Designing a nanobody against a DUF86 domain-containing protein

The target is a DUF86 domain-containing protein from Bacillota: MVEKYLEVIQNIFPLLSTIEEGFYHVKKQLSELRYEEAFILLQDIMIGIASVESAIESMKSELPESDIAIFAEILKRTMSNIVSSYEQKREINLEKQVGEDILPVFKMWKQELEKTLKPYIIS

The starting nanobody, numbered sequentially rather than by an antibody scheme, is: QVQLQESGGGLVQPGGSLRLSCAASGFVDSIQYLRWYRQAPGEEREFVAFISVDTNITNYADSVKGRFTISRDNGKNTLYLQMNSLKPEDTAVYFCVARDSSGDFSWGQGTQVTVSS

A model of the two together, with the target as the first chain:
């Protein structure tokens, strides 16, 4: 059972790293006032986050208790807030939202995922 | 280990306010996350509020949003729950919960909050 999820779990860790790098790139683009480019990258990041969530859901019943779901809930709320801010043309605050609201929660979620999943890929 | 002790519960009328405290001792520097849970008679424990020690990011159950505020002091030793606009359905034993850097959970003994007219 755990072996059938091994390939999925191994793909999650690089994807989480790519998403984190993506957030730092978004911050850079926002600091340069490149709002449209930054928002396009944010949309790609949301797809990546959804892919991780889908993979976790497929194996949820076999994982130990964790805070993955709680951190995912907070992360989705912060992502929804920044989308709303962008759609309402409140672009001046987007970089602060990424750095202060989204990125810390993403790191909590990433850390929890790595803690929970790492034992299944280390022999 | 982390030890947790709640205080501040009591009897209050609907619409009233209470402030719960949770004193942490032991290996308090290892605490990453703090939260409040509650358990009403005959029900399962219910999430109330969450705070991250390093970032001060908070989260609340929908049933308490706008009425309850979780906070902590700068020393990381005391967690608070400010409860305003209390309702009879808030009647429960309230628990302070810490999660440390090793992933271990520590629970307090609980403090009773009773909201009745």
């Amino acid at each position: 059972m755990v072996e059938k999820y091994l390939e999925v779990i191994q793909n999650i860790f690089p994807l989480l790293s790519t998403i984190e790098e993506g957030f730092y790139h978004v911050k850079k683009q926002l600091s340069e006032l490149r709002y449209e480019e930054a928002f396009i990258l944010l949309q790609d990041i949301m797809i990546g986050i959804a892919s991780v969530e889908s993979a976790i859901e497929s194996m949820k019943s076999e994982l130990p208790e964790s805070d993955i779901a709680i951190f995912a809930e907070i992360l989705k709320r912060t992502m929804s807030n920044i989308v709303s801010s962008y759609e309402q043309k409140r672009e001046i605050n987007l970089e602060k939202q990424v750095g202060e609201d989204i990125l810390p929660v993403f790191k909590m979620w990433k850390q929890e995922l790595e803690k929970t999943l790492k034992p299944y890929i280390i022999s | 280990q982390v030890q947790l002790q709640e205080s501040g519960g009591g009897l209050v009328q609907p619409g009233g306010s209470l402030r719960l405290s949770c004193a942490a001792s032991g290996f308090v520097d290892s605490i990453q996350y703090l939260r409040w849970y509650r358990q009403a008679p005959g029900e399962e424990r219910e999430f109330v509020a969450f705070i991250s020690v390093d970032t001060n990011i908070t989260n609340y159950a929908d049933s308490v949003k706008g009425r309850f505020t979780i906070s902590r002091d700068n020393g990381k030793n005391t967690l608070y729950l400010q409860m305003n606009s209390l309702k009879p359905e808030d009647t429960a034993v309230y628990f302070c919960v810490a999660r440390d850097s090793s992933g271990d959970f520590s629970w307090g003994q609980g403090t009773q909050v009773t909201v009745s007219s």

Every structure and binding outcome here is computed, and none comes from an experiment.

What does T55N+T58I+S102N do to a starting binder that has no reliable placement on the target?

Prediction: It is harmless, ranking about the same, and the start remains the current lead. Asn55 grazes target Pro104 and Met108, Asn102 grazes target Lys115, and Ile58 finds no lasting partner. Such light contacts probably add little.

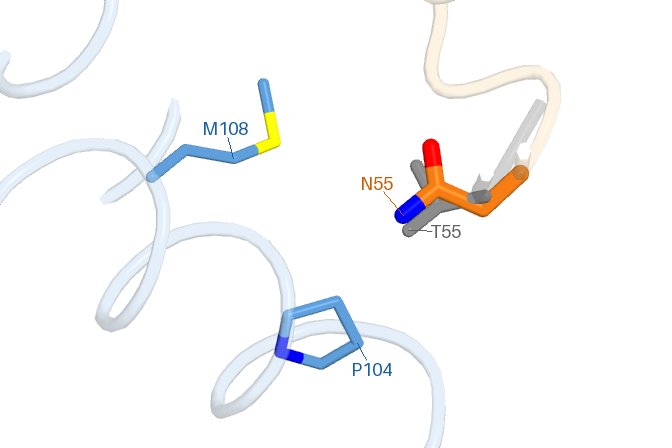
T55N near target Pro104 and Met108, with the old side chain gray, the new one orange and target residues blue. Only one of the repeated predictions is pictured each time, with dashes for its possible hydrogen bonds; the discussion ignores those that don't recur across predictions.

With no contacts yet established, how does Q32W+Y33I+I57V fare in the binder's CDR1 and CDR2 loops?

Prediction: It ranks worse and is dropped. The placement stays uncertain, so contacts cannot say why.

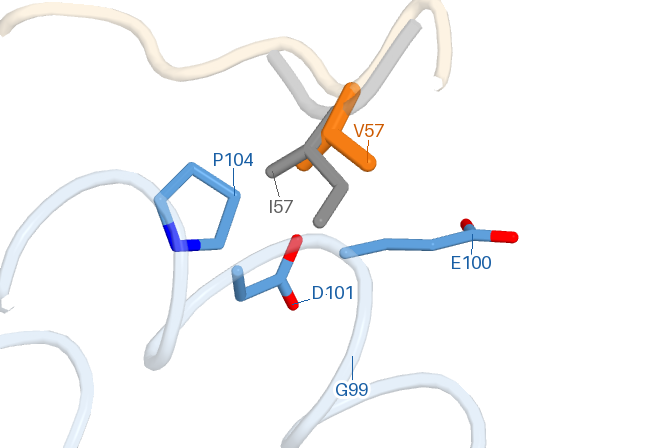
I57V near target Glu100, Asp101 and Pro104, with the old binder laid onto the new pose.

What about F50G, which removes a CDR2 aromatic ring with no known partner?

Prediction: The change is expected to hurt, so Phe50 stays. Neither version gives a dependable complex to interpret.

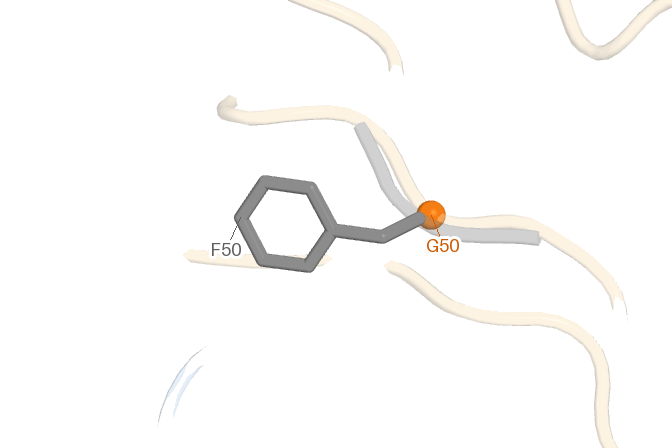
F50G, with the old binder laid onto the new pose and no target residue close enough to draw.

Binder Asp54 likewise has no defined contact. Does lengthening it by one carbon, D54E, matter?

Prediction: It ranks better and becomes the current lead. Glu54 has no steady hold on the target, so its contacts do not explain the gain.

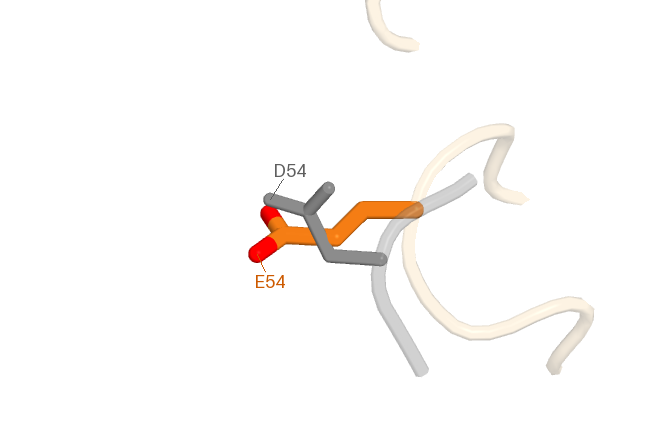
D54E, with no target residue close enough to draw.

In this lead, binder Ile57 rests on target Ile74. Binder Arg99 forms salt bridges to target Asp67 and Glu112, close to the like-charged Lys115, with which binder Ser101 makes a backbone hydrogen bond. What follows from I57T+R99G+S101K?

Prediction: The variant is far inferior by the score and is discarded. It has no settled placement, plausibly because the salt bridges are gone, though no change is isolated.

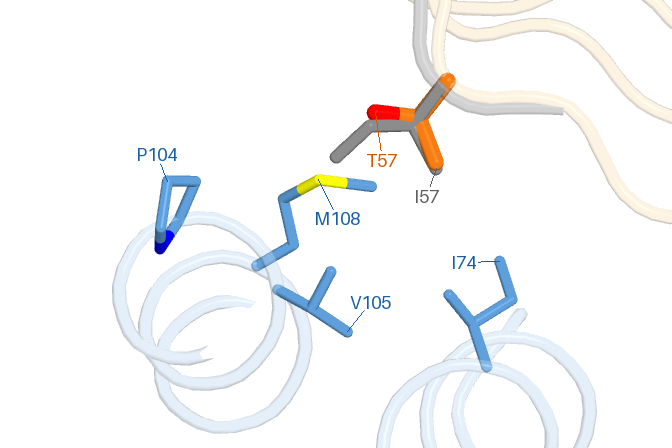
I57T near target Ile74, Val105 and Met108, with the variant laid onto the earlier pose.

Binder Tyr33 lies against target Phe71, Ser52 brushes target Met108, and Ser101 has its backbone bond to target Lys115. How does Y33T+S52P+S101R compare?

Prediction: It is harmful, and the lead stands. The complex becomes uncertain. Proline may distort CDR2, or arginine may be repelled by Lys115.

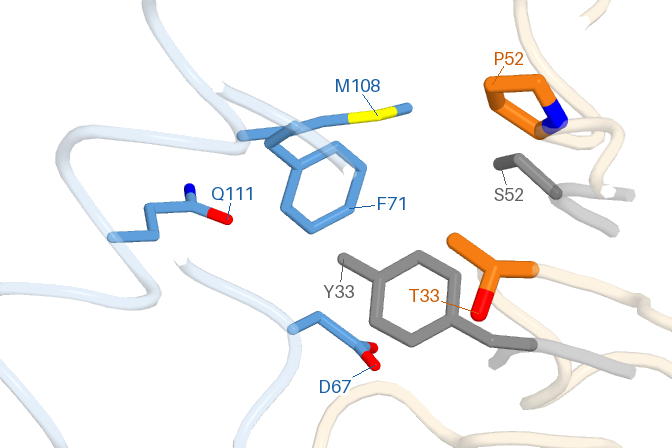
Y33T+S52P near target Phe71 and Met108.

Take the same Tyr33 and Ser52, along with binder Gly103, which just reaches target Lys115. What does Y33N+S52I+G103D do?

Prediction: It is expected to help, and all three changes carry forward. Ile52 nestles against target Met108 and Asp103 lies along target Lys115 in a salt bridge, while Asn33 only skims target Phe71. The new hydrophobic and charge pairings seem to outweigh the loss of two other contacts, binder Ile57 with target Ile74 and binder Phe105 with target Glu65.

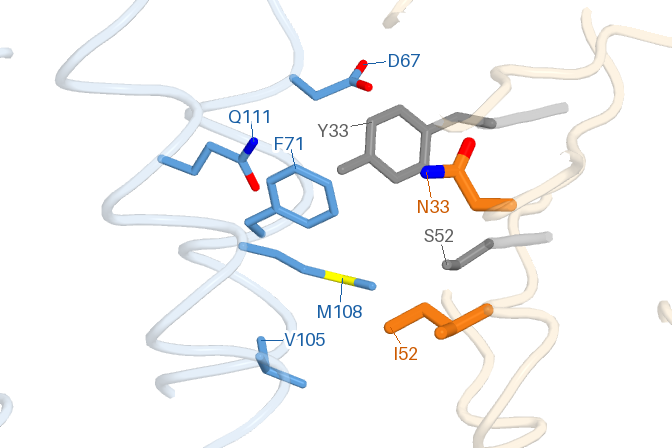
Y33N+S52I near target Phe71, Val105 and Met108.

While Asn33 skims target Phe71, binder Phe50 covers target Ile70, Phe71 and Ile74. Where does N33R+F50Y rank?

Prediction: Far worse, and it is set aside. No reliable complex emerges. A hydroxyl may be unwelcome on this hydrophobic patch, but the new charge could equally be responsible.

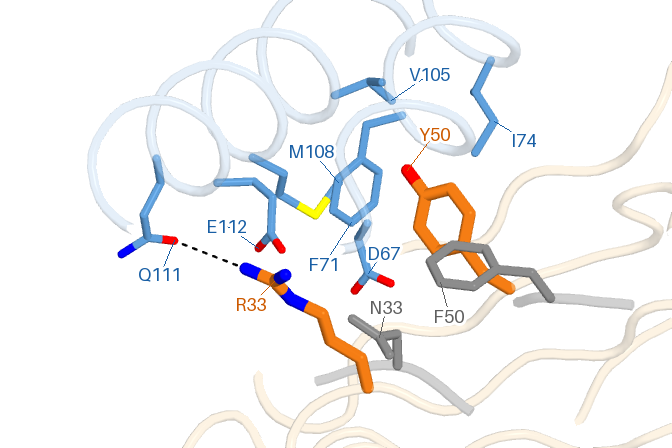
N33R+F50Y near target Asp67, Phe71, Ile74 and Met108.

In CDR3, Arg99 pairs with target Asp67 and Glu112, Asp103 pairs with target Lys115, and Phe105 grazes target Asp67. What comes of R99F+D103Y+F105L?

Prediction: It is inferior by the score and is not kept. The binder sits differently, with Phe99 on target Gln111, Leu105 on target Lys115, and Tyr103 against target Lys115 and Lys118 while hydrogen-bonding to Glu114. These contacts apparently do not repay the lost salt bridges.

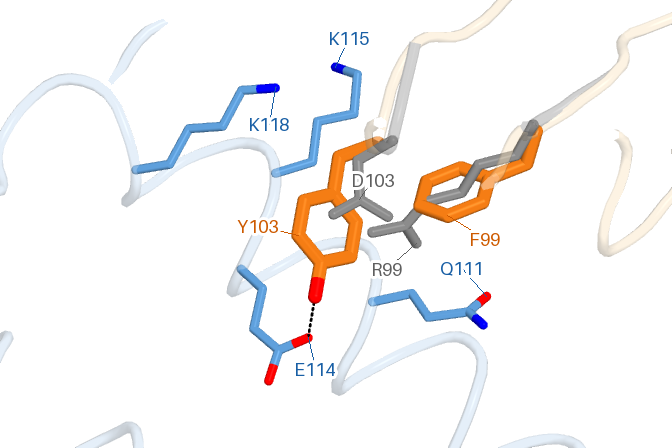
R99F+D103Y near target Gln111, Glu114, Lys115 and Lys118, with the old binder laid onto the new pose.

Binder Ile57 now leans on target Asp101. What should we expect of I57N?

Prediction: It ranks far better and takes over as the current lead. Asn57 hydrogen-bonds to Asp101 and rests on target Ile74. Binder Ile52 gains contact with target Phe71 and Ile74, and binder Asp62 no longer sits near the like-charged target Glu73. An amide can donate a hydrogen bond to a carboxylate where a hydrocarbon cannot, which probably helps seat the loop.

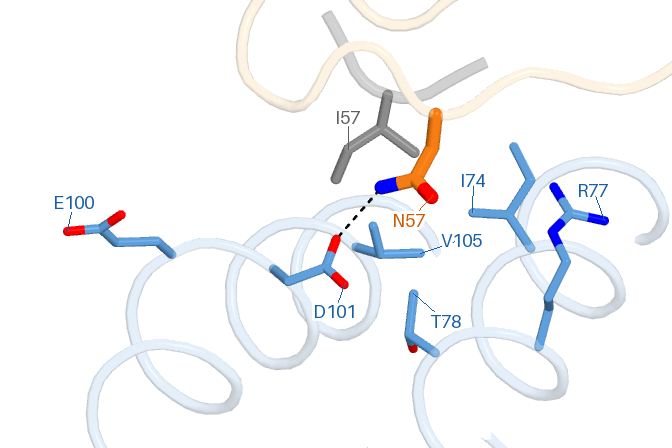
I57N near target Ile74, Arg77 and Asp101.

Binder Phe50 and Ile52 together cover target Ile70, Phe71, Ile74 and Met108, and Asp103 pairs with target Lys115. How does a round of F50L+I52V+D103P go?

Prediction: It is very harmful, so the lead is unchanged. The placement becomes unreliable, perhaps because smaller side chains fill the patch poorly while proline removes a salt bridge.

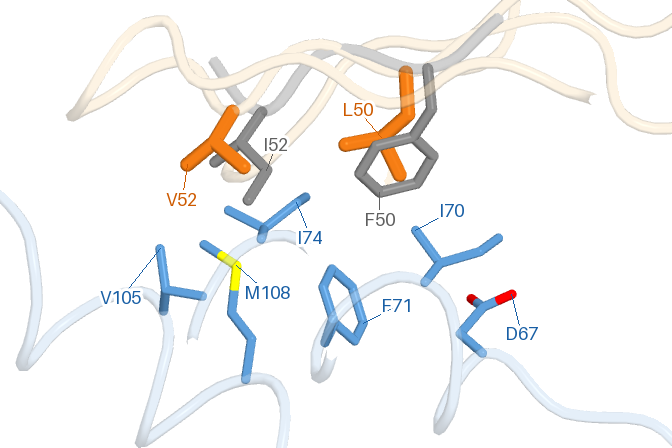
F50L+I52V near target Ile70, Phe71, Ile74 and Met108.

Binder Arg99 attracts target Asp67 and Glu112 but sits near the positive Lys115. What is the net effect of R99S?

Prediction: It is expected to hurt greatly, and Arg99 stays. With serine, the binder has no definite position. This lone change suggests that the salt bridges are worth much more than the repulsion costs.

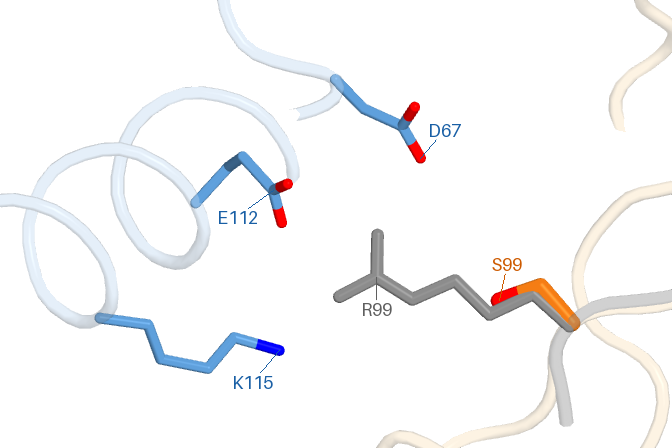
R99S near target Asp67, Glu112 and Lys115, with the variant laid onto the earlier pose.

Binder Arg35 joins Arg99 in pairing with target Asp67, and Glu54 now rests on target Pro104. What about R35V+E54Y+R99T?

Prediction: The trio ranks far worse and is dropped. The complex is again uncertain. Losing both arginines is the likely cause, and the effect of Tyr54 cannot be separated.

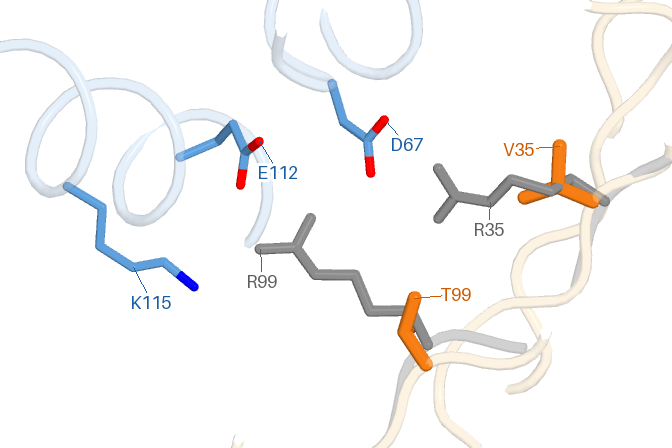
R35V+R99T near target Asp67, Glu112 and Lys115, with the variant laid onto the earlier pose.

Like Phe50, binder Asn59 touches target Ile70 and Ile74, and it also hydrogen-bonds to target Glu73. How does F50A+N59M fare?

Prediction: By the score it is far inferior, and the lead holds. No dependable placement remains, presumably because alanine leaves a gap and methionine cannot replace the hydrogen bond.

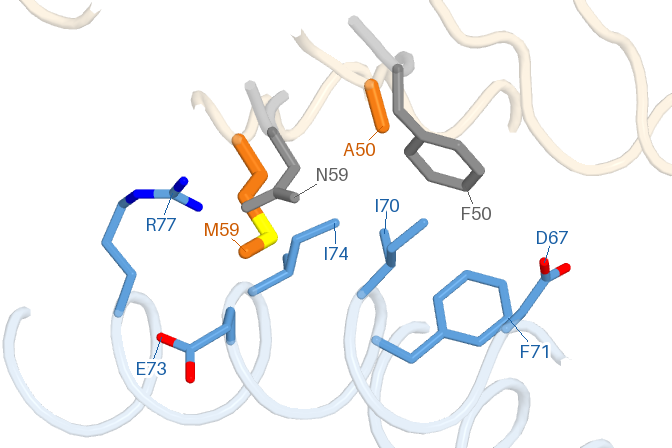
F50A+N59M near target Ile70, Phe71, Glu73 and Ile74.

Binder Val28 has no steady partner, Ile52 contacts target Phe71, Ile74 and Met108, and Asn57 meets target Ile74 and Asp101. What does V28T+I52L+N57I bring?

Prediction: It is strongly harmful and is not adopted. Thr28 stays unengaged, Leu52 keeps only Met108, and Ile57 merely brushes target Ile74, Arg77, Asp101 and Val105. Undoing I57N probably explains much of this, though leucine's different branching may contribute.

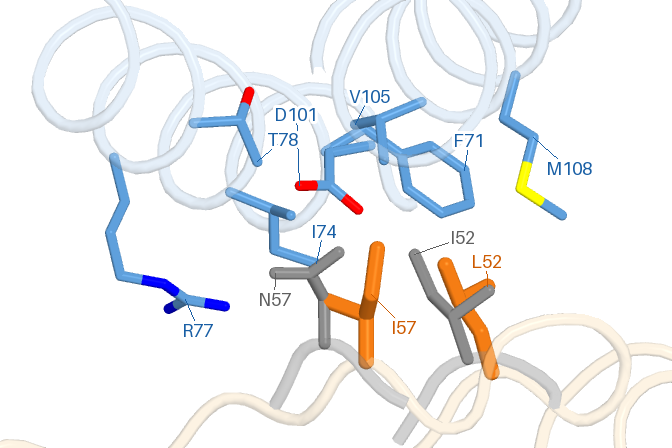
I52L+N57I near target Phe71, Ile74, Asp101 and Met108.

Binder Phe50 still lies across target Ile70, Phe71 and Ile74. What does F50E do on its own?

Prediction: It is expected to hurt badly, and Phe50 is retained. The glutamate variant finds no settled place on the target. A carboxylate is costly to bury against hydrophobic side chains, and it probably covers them less well than the ring does.

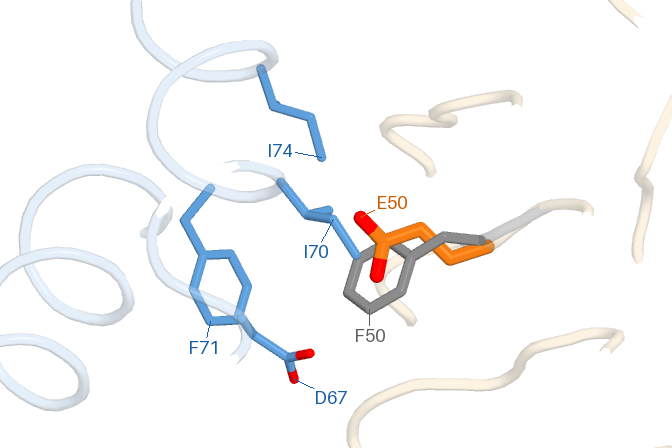
F50E near target Asp67, Ile70, Phe71 and Ile74, with the variant laid onto the earlier pose.

Neither Asp29 nor Leu34 in CDR1 keeps contact with the target. What happens with D29F+L34Y?

Prediction: The pair is helpful and joins the current lead. Neither new ring steadily touches the target, so contacts do not explain the gain. An effect on loop shape is one possibility.

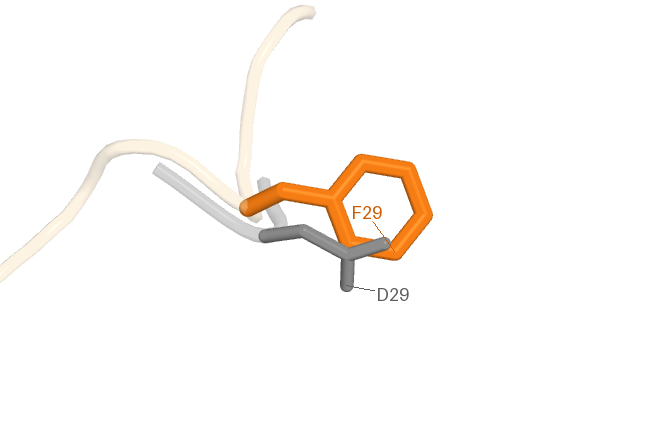
D29F, with no target residue close enough to draw.

Binder Arg35 pairs with target Asp67, while Asn57 touches target Ile74 and hydrogen-bonds to Asp101. How do lysines compare, in R35K+N57K?

Prediction: They rank far worse, and both are rejected. The binder loses its defined placement although both positions face acids in the current lead, suggesting that reach and hydrogen-bond geometry matter beyond charge. Either change could be responsible.

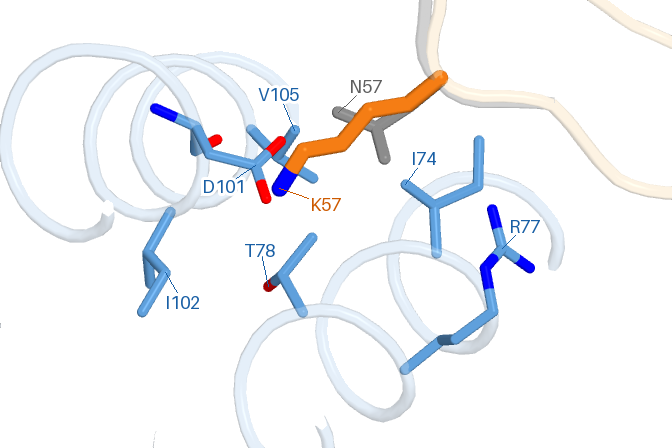
N57K near target Ile74, Arg77 and Asp101, with the variant laid onto the earlier pose.

The best design carries D29F+Y33N+L34Y+S52I+D54E+I57N+G103D, ranks far better than the start, and has a confidently predicted interface: QVQLQESGGGLVQPGGSLRLSCAASGFVFSIQNYRWYRQAPGEEREFVAFIIVETNNTNYADSVKGRFTISRDNGKNTLYLQMNSLKPEDTAVYFCVARDSSDDFSWGQGTQVTVSS

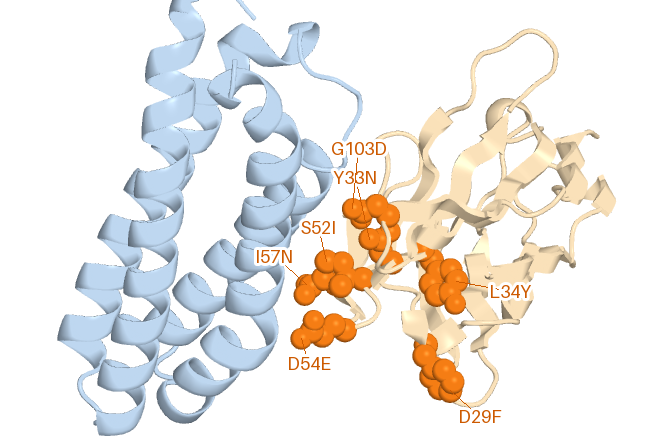
The whole final complex, with the target pale blue, the binder pale orange and side chains that differ from the start as orange spheres.

So what does this target want from a binder? The predictions favor hydrophobic cover for the helical patch of target Ile70, Phe71, Ile74 and Met108, supplied by binder Phe50 and Ile52, with framework Phe47 on Ile70. Around it they favor neutral amides facing acids, binder Asn57 with target Asp101 and Asn59 with target Glu73. In the final model, binder Glu54 also rests on target Met108, Thr55 rests on target Pro104, and Thr58 makes a backbone hydrogen bond with target Arg77. Matched charges complete the interface: binder Arg35 with target Asp67, Arg99 with target Asp67 and Glu112, and Asp103 with target Lys115.

The predictions most clearly disfavor removing Arg99, putting glycine or an acid in place of Phe50, and having isoleucine at binder position 57. Replacing binder Arg35, Ile52, Asn59 or Asp103 also looks costly, although that evidence comes only from combined changes.